Binder Design Against an Acyl Carrier Protein: A Worked Example

The target is the acyl carrier protein from Streptomyces varsoviensis, or possibly one domain of it. Proteins of this family carry acyl chains between enzymes during biosynthesis. The binder is a 64-residue helical minibinder.

Target sequence: MPDQGTGRDVRKAVKEFLGRFVDDPDIFEERPIITAGLLDSLVATQMIDFIEQHCGAPVLDEDLELENFDTLDAIEEFVRRKRATA

Starting design: MTERQRRAFVYLGFGRPEKIKNMSPEEIIEKYESIKEEIKGFSKKEQEEILELADELIEEALSQ

Structure prediction before any mutation:
Amino acid sequence: MPDQGTGRDVRKAVKEFLGRFVDDPDIFEERPIITAGLLDSLVATQMIDFIEQHCGAPVLDEDLELENFDTLDAIEEFVRRKRATA
Amino acid sequence: MTERQRRAFVYLGFGRPEKIKNMSPEEIIEKYESIKEEIKGFSKKEQEEILELADELIEEALSQ
């Protein structure tokens, strides 16, 4: 039941996604996901597609900004906002 | 790479027109060169499409 609608469920799902590309996605609890240079930039675009498809958060072109996606905290808040306004 | 992924790539790496409009010429050049370096491993077609999109965003921002 990965889609129970809490911010922690989103955080867990995103870390599981990132685990496909790094050994220890918990490093992103303390480091930027995109701007730290630890991931291929194309992976960041795949992460955003994953968030939209699996976390129920529509991502418009206007939403494509680093402040929405560069940390797990930002992603959690973004999804919460999109779910609250849907 | 899908069209959506390409737009996300450029918007996250370069910026949306509203942000580009407020950048100095030096910052615009720096970000453009950074994208060129990052995509050197992509196919020539993908590189051309990404840079064409970046050019369009710059043109849009400067025309406003």

In the starting model, the binder's first helix supplies most of the interface. Its Arg4 forms a salt bridge with target Glu52 and hydrogen-bonds to the backbone of Val59, Gln5 reaches Thr45 and Asp49, and Arg7 pairs with Asp61. Ala8, Phe9, Tyr11 and Leu12 fill the space between these polar contacts, lying against target residues that include Ser41, Thr45, Ile48 and Leu64. Outside this helix, Met1 rests on Leu42, Arg16 lies in a loop beside Glu62 and Glu65, Lys19 pairs with Glu67, and Glu38 hydrogen-bonds to Ser41. The target surface is thus a nonpolar patch ringed by acidic side chains. Every structure here is a model, and each change in binding was predicted, not measured. Each variant is compared with the parent, the best design so far.

The first variant carries p.Arg4Tyr, in helix 1. The arginine holds the salt bridge with target Glu52 and the hydrogen bond to the backbone of Val59. The modelled interface deteriorates, and the parent is kept. Tyrosine is not placed with confidence, so no new contact can be read; a likely reason is that it has no positive charge to offer Glu52.

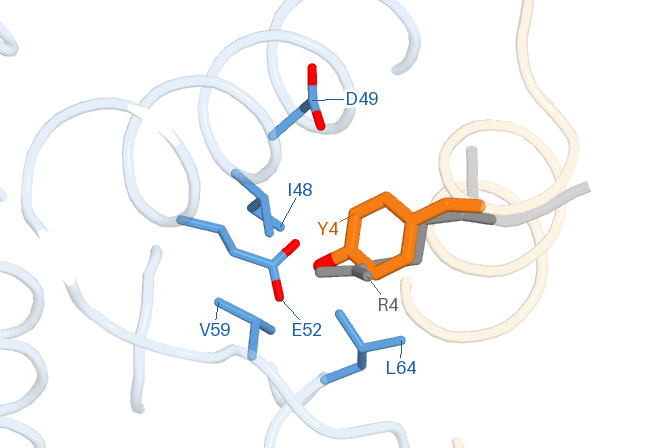
p.Arg4Tyr, with the old side chain gray, the new one orange, and target residues Ile48, Asp49, Glu52, Val59 and Leu64 blue. Here and below, any dashes link polar atoms that lie close in one sampled model; a bond that most other predictions lack is treated as absent in the text.

The next variant combines p.Phe9Trp + p.Arg16Asn. Phe9 lies against target Ser41 and Thr45; Arg16 contacts Glu62 and Glu65 and hydrogen-bonds to the backbone of Asp61. The pair scores below the parent, which stands. Neither new side chain has a dependable position, and the two effects cannot be separated. One possible factor is the loss of arginine's charge beside two glutamates.

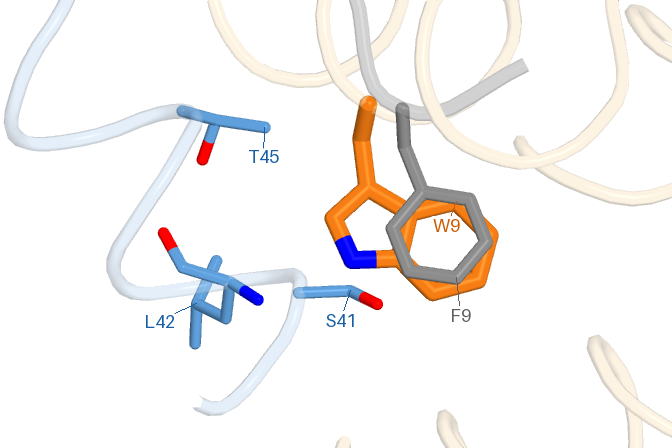
p.Phe9Trp, with target residues Ser41, Leu42 and Thr45.

Now p.Lys45Glu is tried in helix 4, where the lysine has no steady contact with the target. The modelled interaction is essentially unchanged, and the parent is retained. The glutamate makes no steady contact either, which is consistent with a position outside the interface.

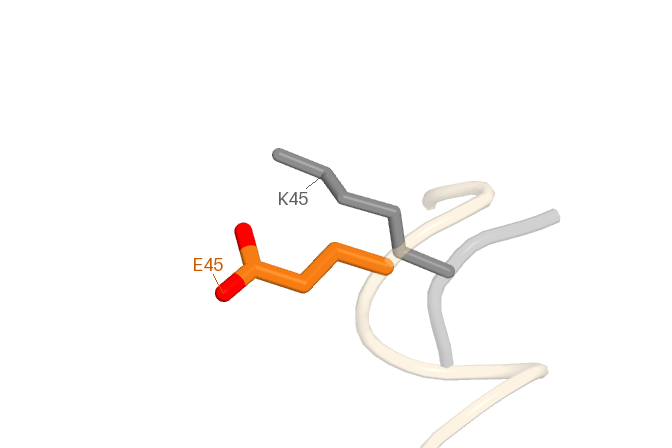
p.Lys45Glu, with no target residue close enough to be drawn.

The next variant joins p.Gly13Phe + p.Arg16His. Gly13, near the end of helix 1, touches nothing on the target, while Arg16 has the contacts already described. The modelled interface improves, and both mutations enter the parent. Phe13 now covers target Ile34 and Ser41. His16 stays against Glu62 and Glu65 and hydrogen-bonds to the backbone of Leu64, and Glu38 also settles against Ser41. The added aromatic surface at position 13 probably helps, though the pair does not show how much each mutation contributes.

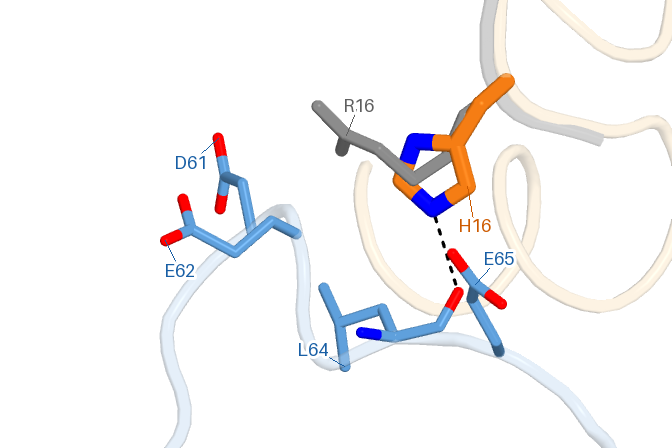
p.Arg16His, with target residues Asp61, Glu62, Leu64 and Glu65.

p.Arg6Lys changes a helix 1 residue that has no steady target contact. The variant scores level with the parent, which is kept. Lysine makes no steady contact either, and the positive charge is conserved, so little difference would be expected.

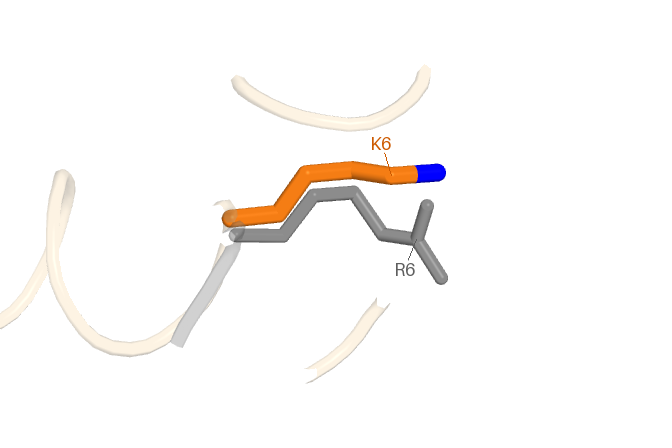
p.Arg6Lys, with no target residue close enough to be drawn.

Position 16 is then tested alone with p.His16Tyr. The histidine lies against target Glu62 and Glu65 and hydrogen-bonds to the backbone of Leu64. The change is computed to be unfavorable, and His16 remains. Tyrosine still contacts both glutamates and gains a hydrogen bond to Glu65, but the one to Leu64 is gone, and binder Arg4 loses its hydrogen bond to the backbone of Val59. The new bond apparently does not make up for those losses.

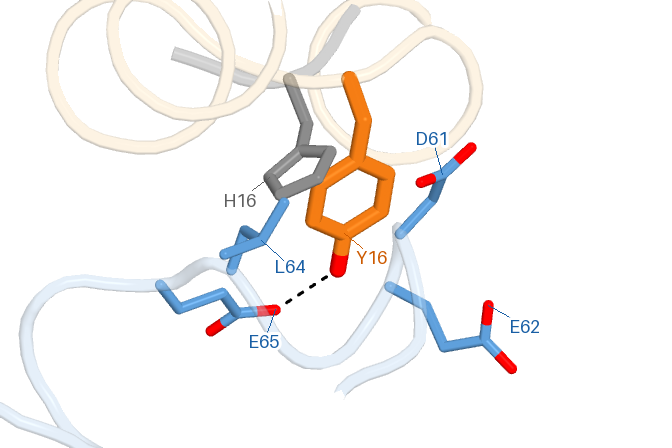
p.His16Tyr, with target residues Asp61, Glu62, Leu64 and Glu65.

p.Lys45Glu is tried again, this time in the parent carrying Phe13 and His16. The lysine is still clear of the target. Once more the prediction barely moves, and the parent is unchanged. With no steady contact before or after, the charge reversal has little nearby to act on.

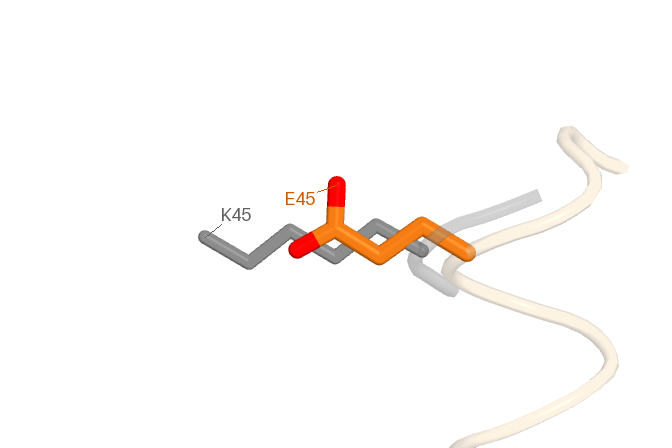
p.Lys45Glu in the updated parent, with no target residue close enough to be drawn.

The next variant is p.Phe13Tyr + p.Lys19Arg. Phe13 covers target Ile34 and Ser41, and Lys19, in helix 2, forms salt bridges with Glu65 and Glu67. The pair scores about the same as the parent, so neither mutation is adopted. Tyr13 keeps both of the phenylalanine's contacts, while Arg19 keeps Glu65 but not Glu67. Both substitutions preserve the general character of the side chain, which may be why so little changes.

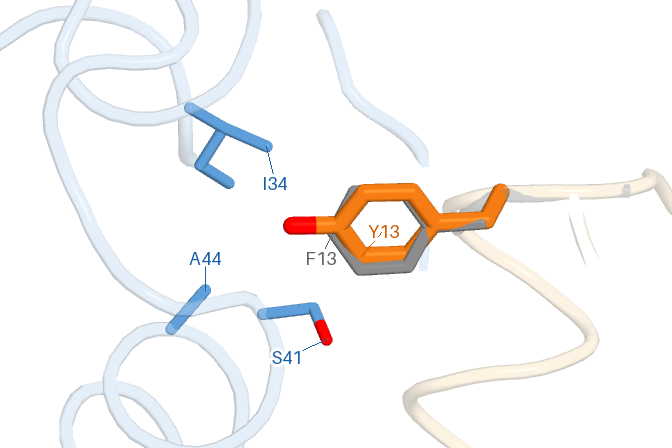
p.Phe13Tyr, with target residues Ile34, Ser41 and Ala44.

p.Ala8Pro falls within helix 1, where the small alanine sits against target Thr45 and Leu64. The modelled interaction gets weaker, and Ala8 is kept. Proline touches only Leu64, and the losses spread: Arg4 gives up both its salt bridge with Glu52 and its hydrogen bond at Val59, and His16 loses its own at Leu64. Proline fits poorly inside a helix, so a disturbed helix is a plausible cause.

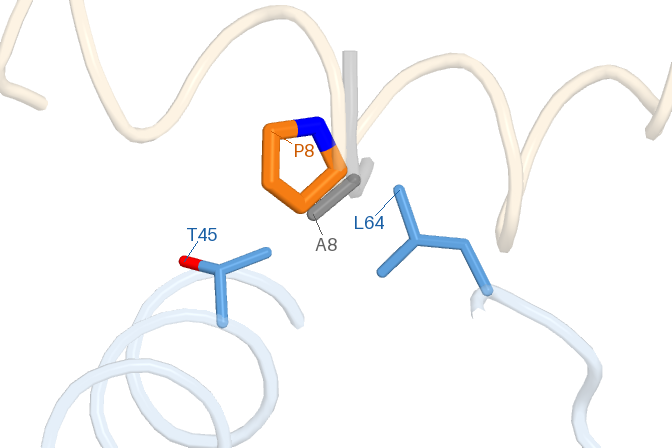
p.Ala8Pro, with target residues Thr45 and Leu64.

p.His16Asn replaces the histidine that contacts Glu62, Glu65 and the backbone of Leu64. The variant is computed to be roughly equal to the parent, which stays as it was. Asparagine makes only marginal contact with Glu65. The contacts alone would suggest a loss, so they do not explain this result.

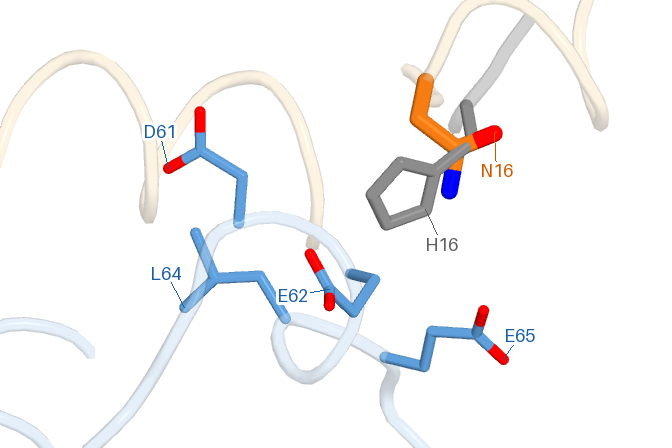
p.His16Asn, with target residues Asp61, Glu62, Leu64 and Glu65.

Three helix 1 mutations come next: p.Arg4Tyr + p.Phe9Asn + p.Phe13Gly. They replace the arginine bound to Glu52 and Val59, the phenylalanine against Ser41, and the phenylalanine against Ile34 and Ser41. The modelled interface deteriorates sharply, and none is carried forward. No new side chain is confidently placed. Charge and nonpolar surface are removed together, which probably accounts for the size of the drop, but not for each mutation's share.

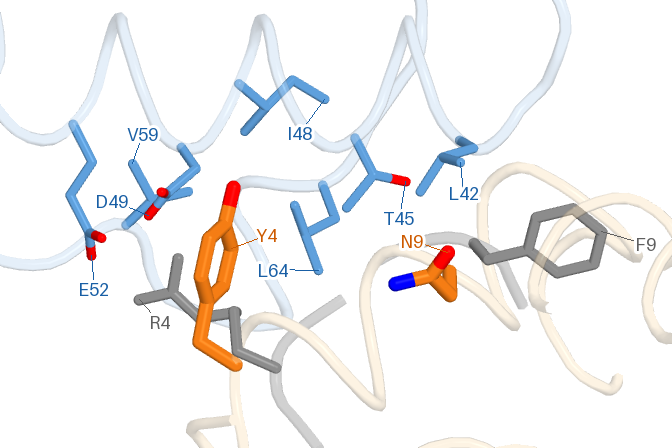
p.Arg4Tyr and p.Phe9Asn, with target residues Leu42, Thr45, Ile48, Asp49, Glu52, Val59 and Leu64.

The following variant is p.Leu12Tyr + p.His16Val. Leu12 lies against target Ile48, Glu65 and Leu66; His16 has its usual contacts with Glu62, Glu65 and Leu64. The pair scores far below the parent, which is retained. Neither replacement has a reliable position. Valine cannot hydrogen-bond through its side chain, a possible handicap at position 16, but the larger, more polar tyrosine may matter as much.

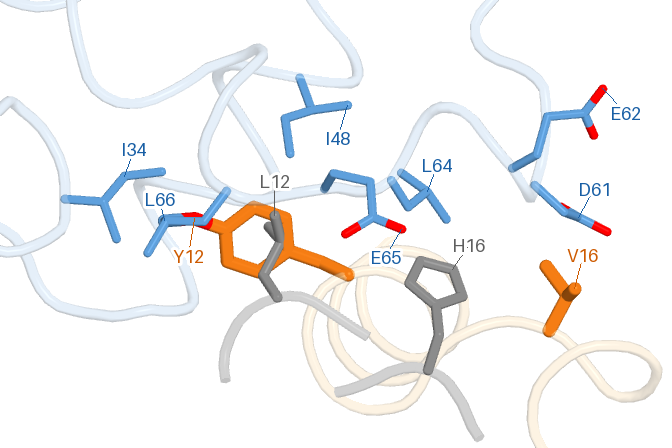
p.Leu12Tyr and p.His16Val, with target residues Ile34, Ile48, Asp61, Glu62, Leu64, Glu65 and Leu66.

Another triple variant carries p.Ala8Phe + p.Leu12Ala + p.Lys19Leu. Ala8 touches Thr45 and Leu64, Leu12 touches Ile48, Glu65 and Leu66, and Lys19 pairs with Glu65 and Glu67. The combination is computed to be highly unfavorable, and the parent stays. Again the new side chains cannot be placed with confidence. Exchanging small for large at position 8 and large for small at position 12 may spoil the fit, but the three effects remain entangled.

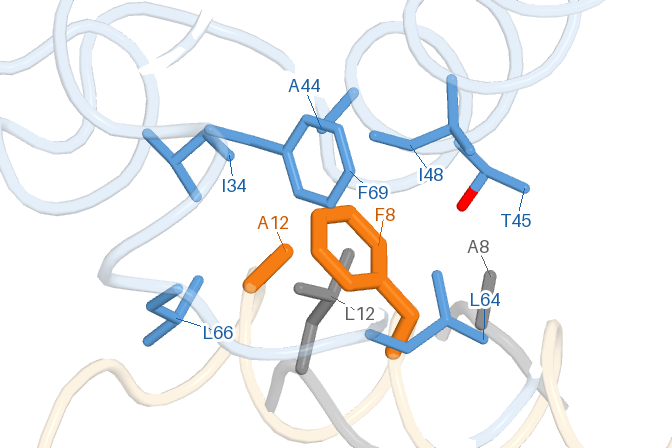
p.Ala8Phe and p.Leu12Ala, with target residues Ile34, Ala44, Thr45, Ile48, Leu64, Leu66 and Phe69.

p.Phe9Ile acts alone in helix 1, where the phenylalanine rests on target Ser41. The variant scores above the parent, and Ile9 is adopted. Isoleucine contacts both Ser41 and Thr45. A smaller side chain that is still nonpolar seems to suit this spot better.

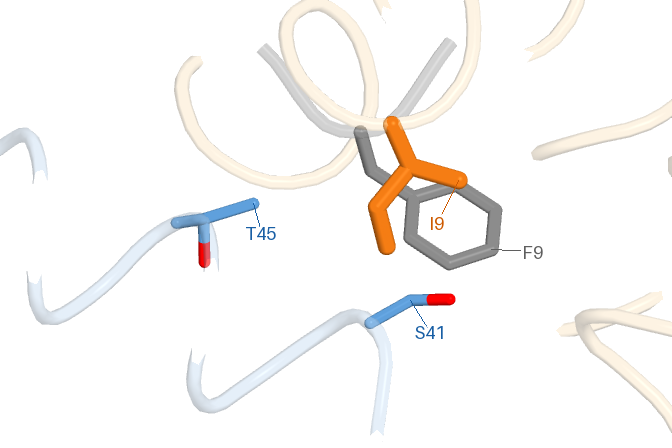
p.Phe9Ile, with target residues Ser41 and Thr45.

The next combination is p.Gln5Met + p.Phe13Leu + p.Glu38Val. Gln5 touches Leu42 and Thr45 and hydrogen-bonds to Asp49; Phe13 covers Ile34 and Ser41; Glu38, in helix 3, lies against Ser41. The modelled interaction becomes much weaker, and all three are dropped. Met5 keeps Leu42 and Thr45 but not the hydrogen bond, Leu13 and Val38 make no steady contact, and Met1 comes away from Leu42. The combined loss of polar and aromatic contacts is the likely reason, with no single mutation identified.

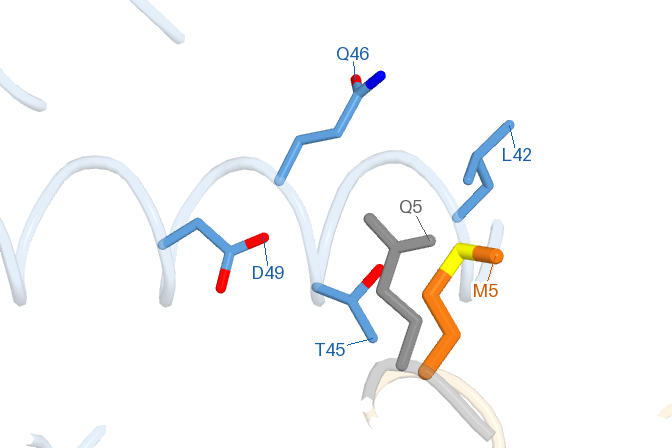
p.Gln5Met, with target residues Leu42, Thr45, Gln46 and Asp49.

p.Lys19Glu + p.Leu53Phe + p.Glu56Ser follows. Lys19 pairs with target Glu67, whereas Leu53 and Glu56, both in helix 4, have no steady target contact. The modelled interface improves, and all three mutations join the parent. None of the new residues touches the target steadily, although Tyr11 gains a hydrogen bond to Asp61. Giving up a salt bridge would not be expected to help, so the contacts leave the gain unexplained and unassigned.

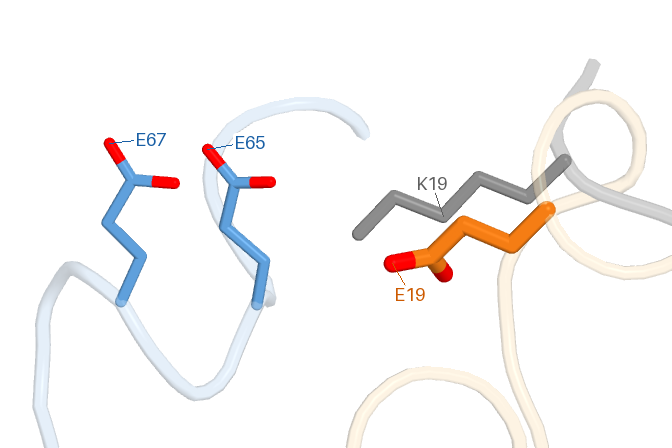
p.Lys19Glu, with target residues Glu65 and Glu67.

p.Phe13Tyr returns, now by itself and in the newer parent, where Phe13 still covers Ile34 and Ser41. This time the change is computed to be favorable, and Tyr13 is adopted. It contacts the same two residues, so the listed contacts do not account for the gain; they show only that the ring's place is kept.

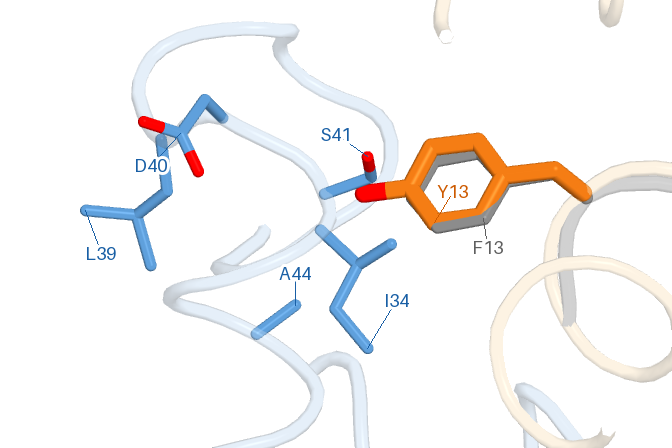
p.Phe13Tyr, with target residues Ile34, Leu39, Asp40, Ser41 and Ala44.

p.His16Asn is also repeated in the current parent, where the histidine touches Glu62 and hydrogen-bonds to the backbone of Leu64. The variant scores below the parent, and His16 stays. Asparagine again makes only slight contact with Glu65. Its smaller side chain may reach too little of the target, though the same swap was neutral in an earlier parent.

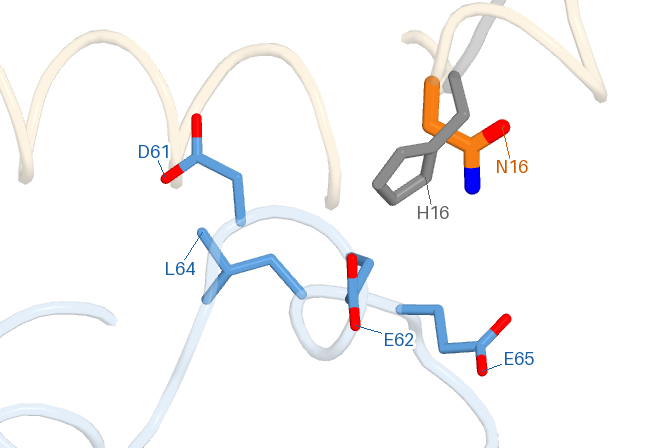
p.His16Asn in the current parent, with target residues Asp61, Glu62, Leu64 and Glu65.

The best design overall is therefore the parent that carries p.Phe9Ile, p.Gly13Tyr, p.Arg16His, p.Lys19Glu, p.Leu53Phe and p.Glu56Ser relative to the start. Its predicted binding is far better than that of the starting design, and its modelled interface is confident.

Final design: MTERQRRAIVYLYFGHPEEIKNMSPEEIIEKYESIKEEIKGFSKKEQEEILEFADSLIEEALSQ

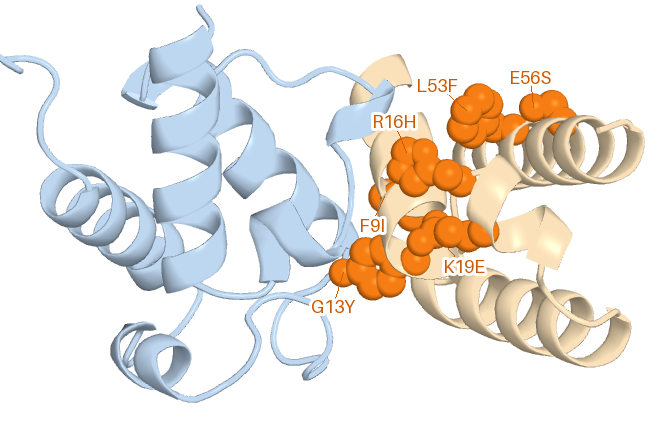
The whole final complex, with the target pale blue, the binder pale orange, and the side chains that differ from the start shown as orange spheres.

For this target, the predictions favor a binder helix that sets nonpolar side chains on the central patch and positive ones at its acidic rim. Position 4 wants arginine, facing Glu52; tyrosine alone is unfavorable there. Arg7, never varied, pairs with Asp61 in the same way. Position 8 favors small alanine and disfavors proline. Position 9 favors isoleucine over phenylalanine, and position 13 an aromatic residue, most recently tyrosine, over Ile34 and Ser41. Position 16 favors histidine over tyrosine, and over asparagine in the later parent only.

Other lessons are less certain. Leu12, Gln5 and Glu38 appear worth keeping, but they were replaced only within combinations that scored far lower. A positive charge at position 19 does not appear essential, since glutamate was accepted there alongside two other mutations. Positions 6 and 45 lie outside the contacts, and the changes tried there made little difference. What the predictions advise against is proline within the contacting helix, the loss of arginine's charge opposite Glu52, and replacing several contact residues at once.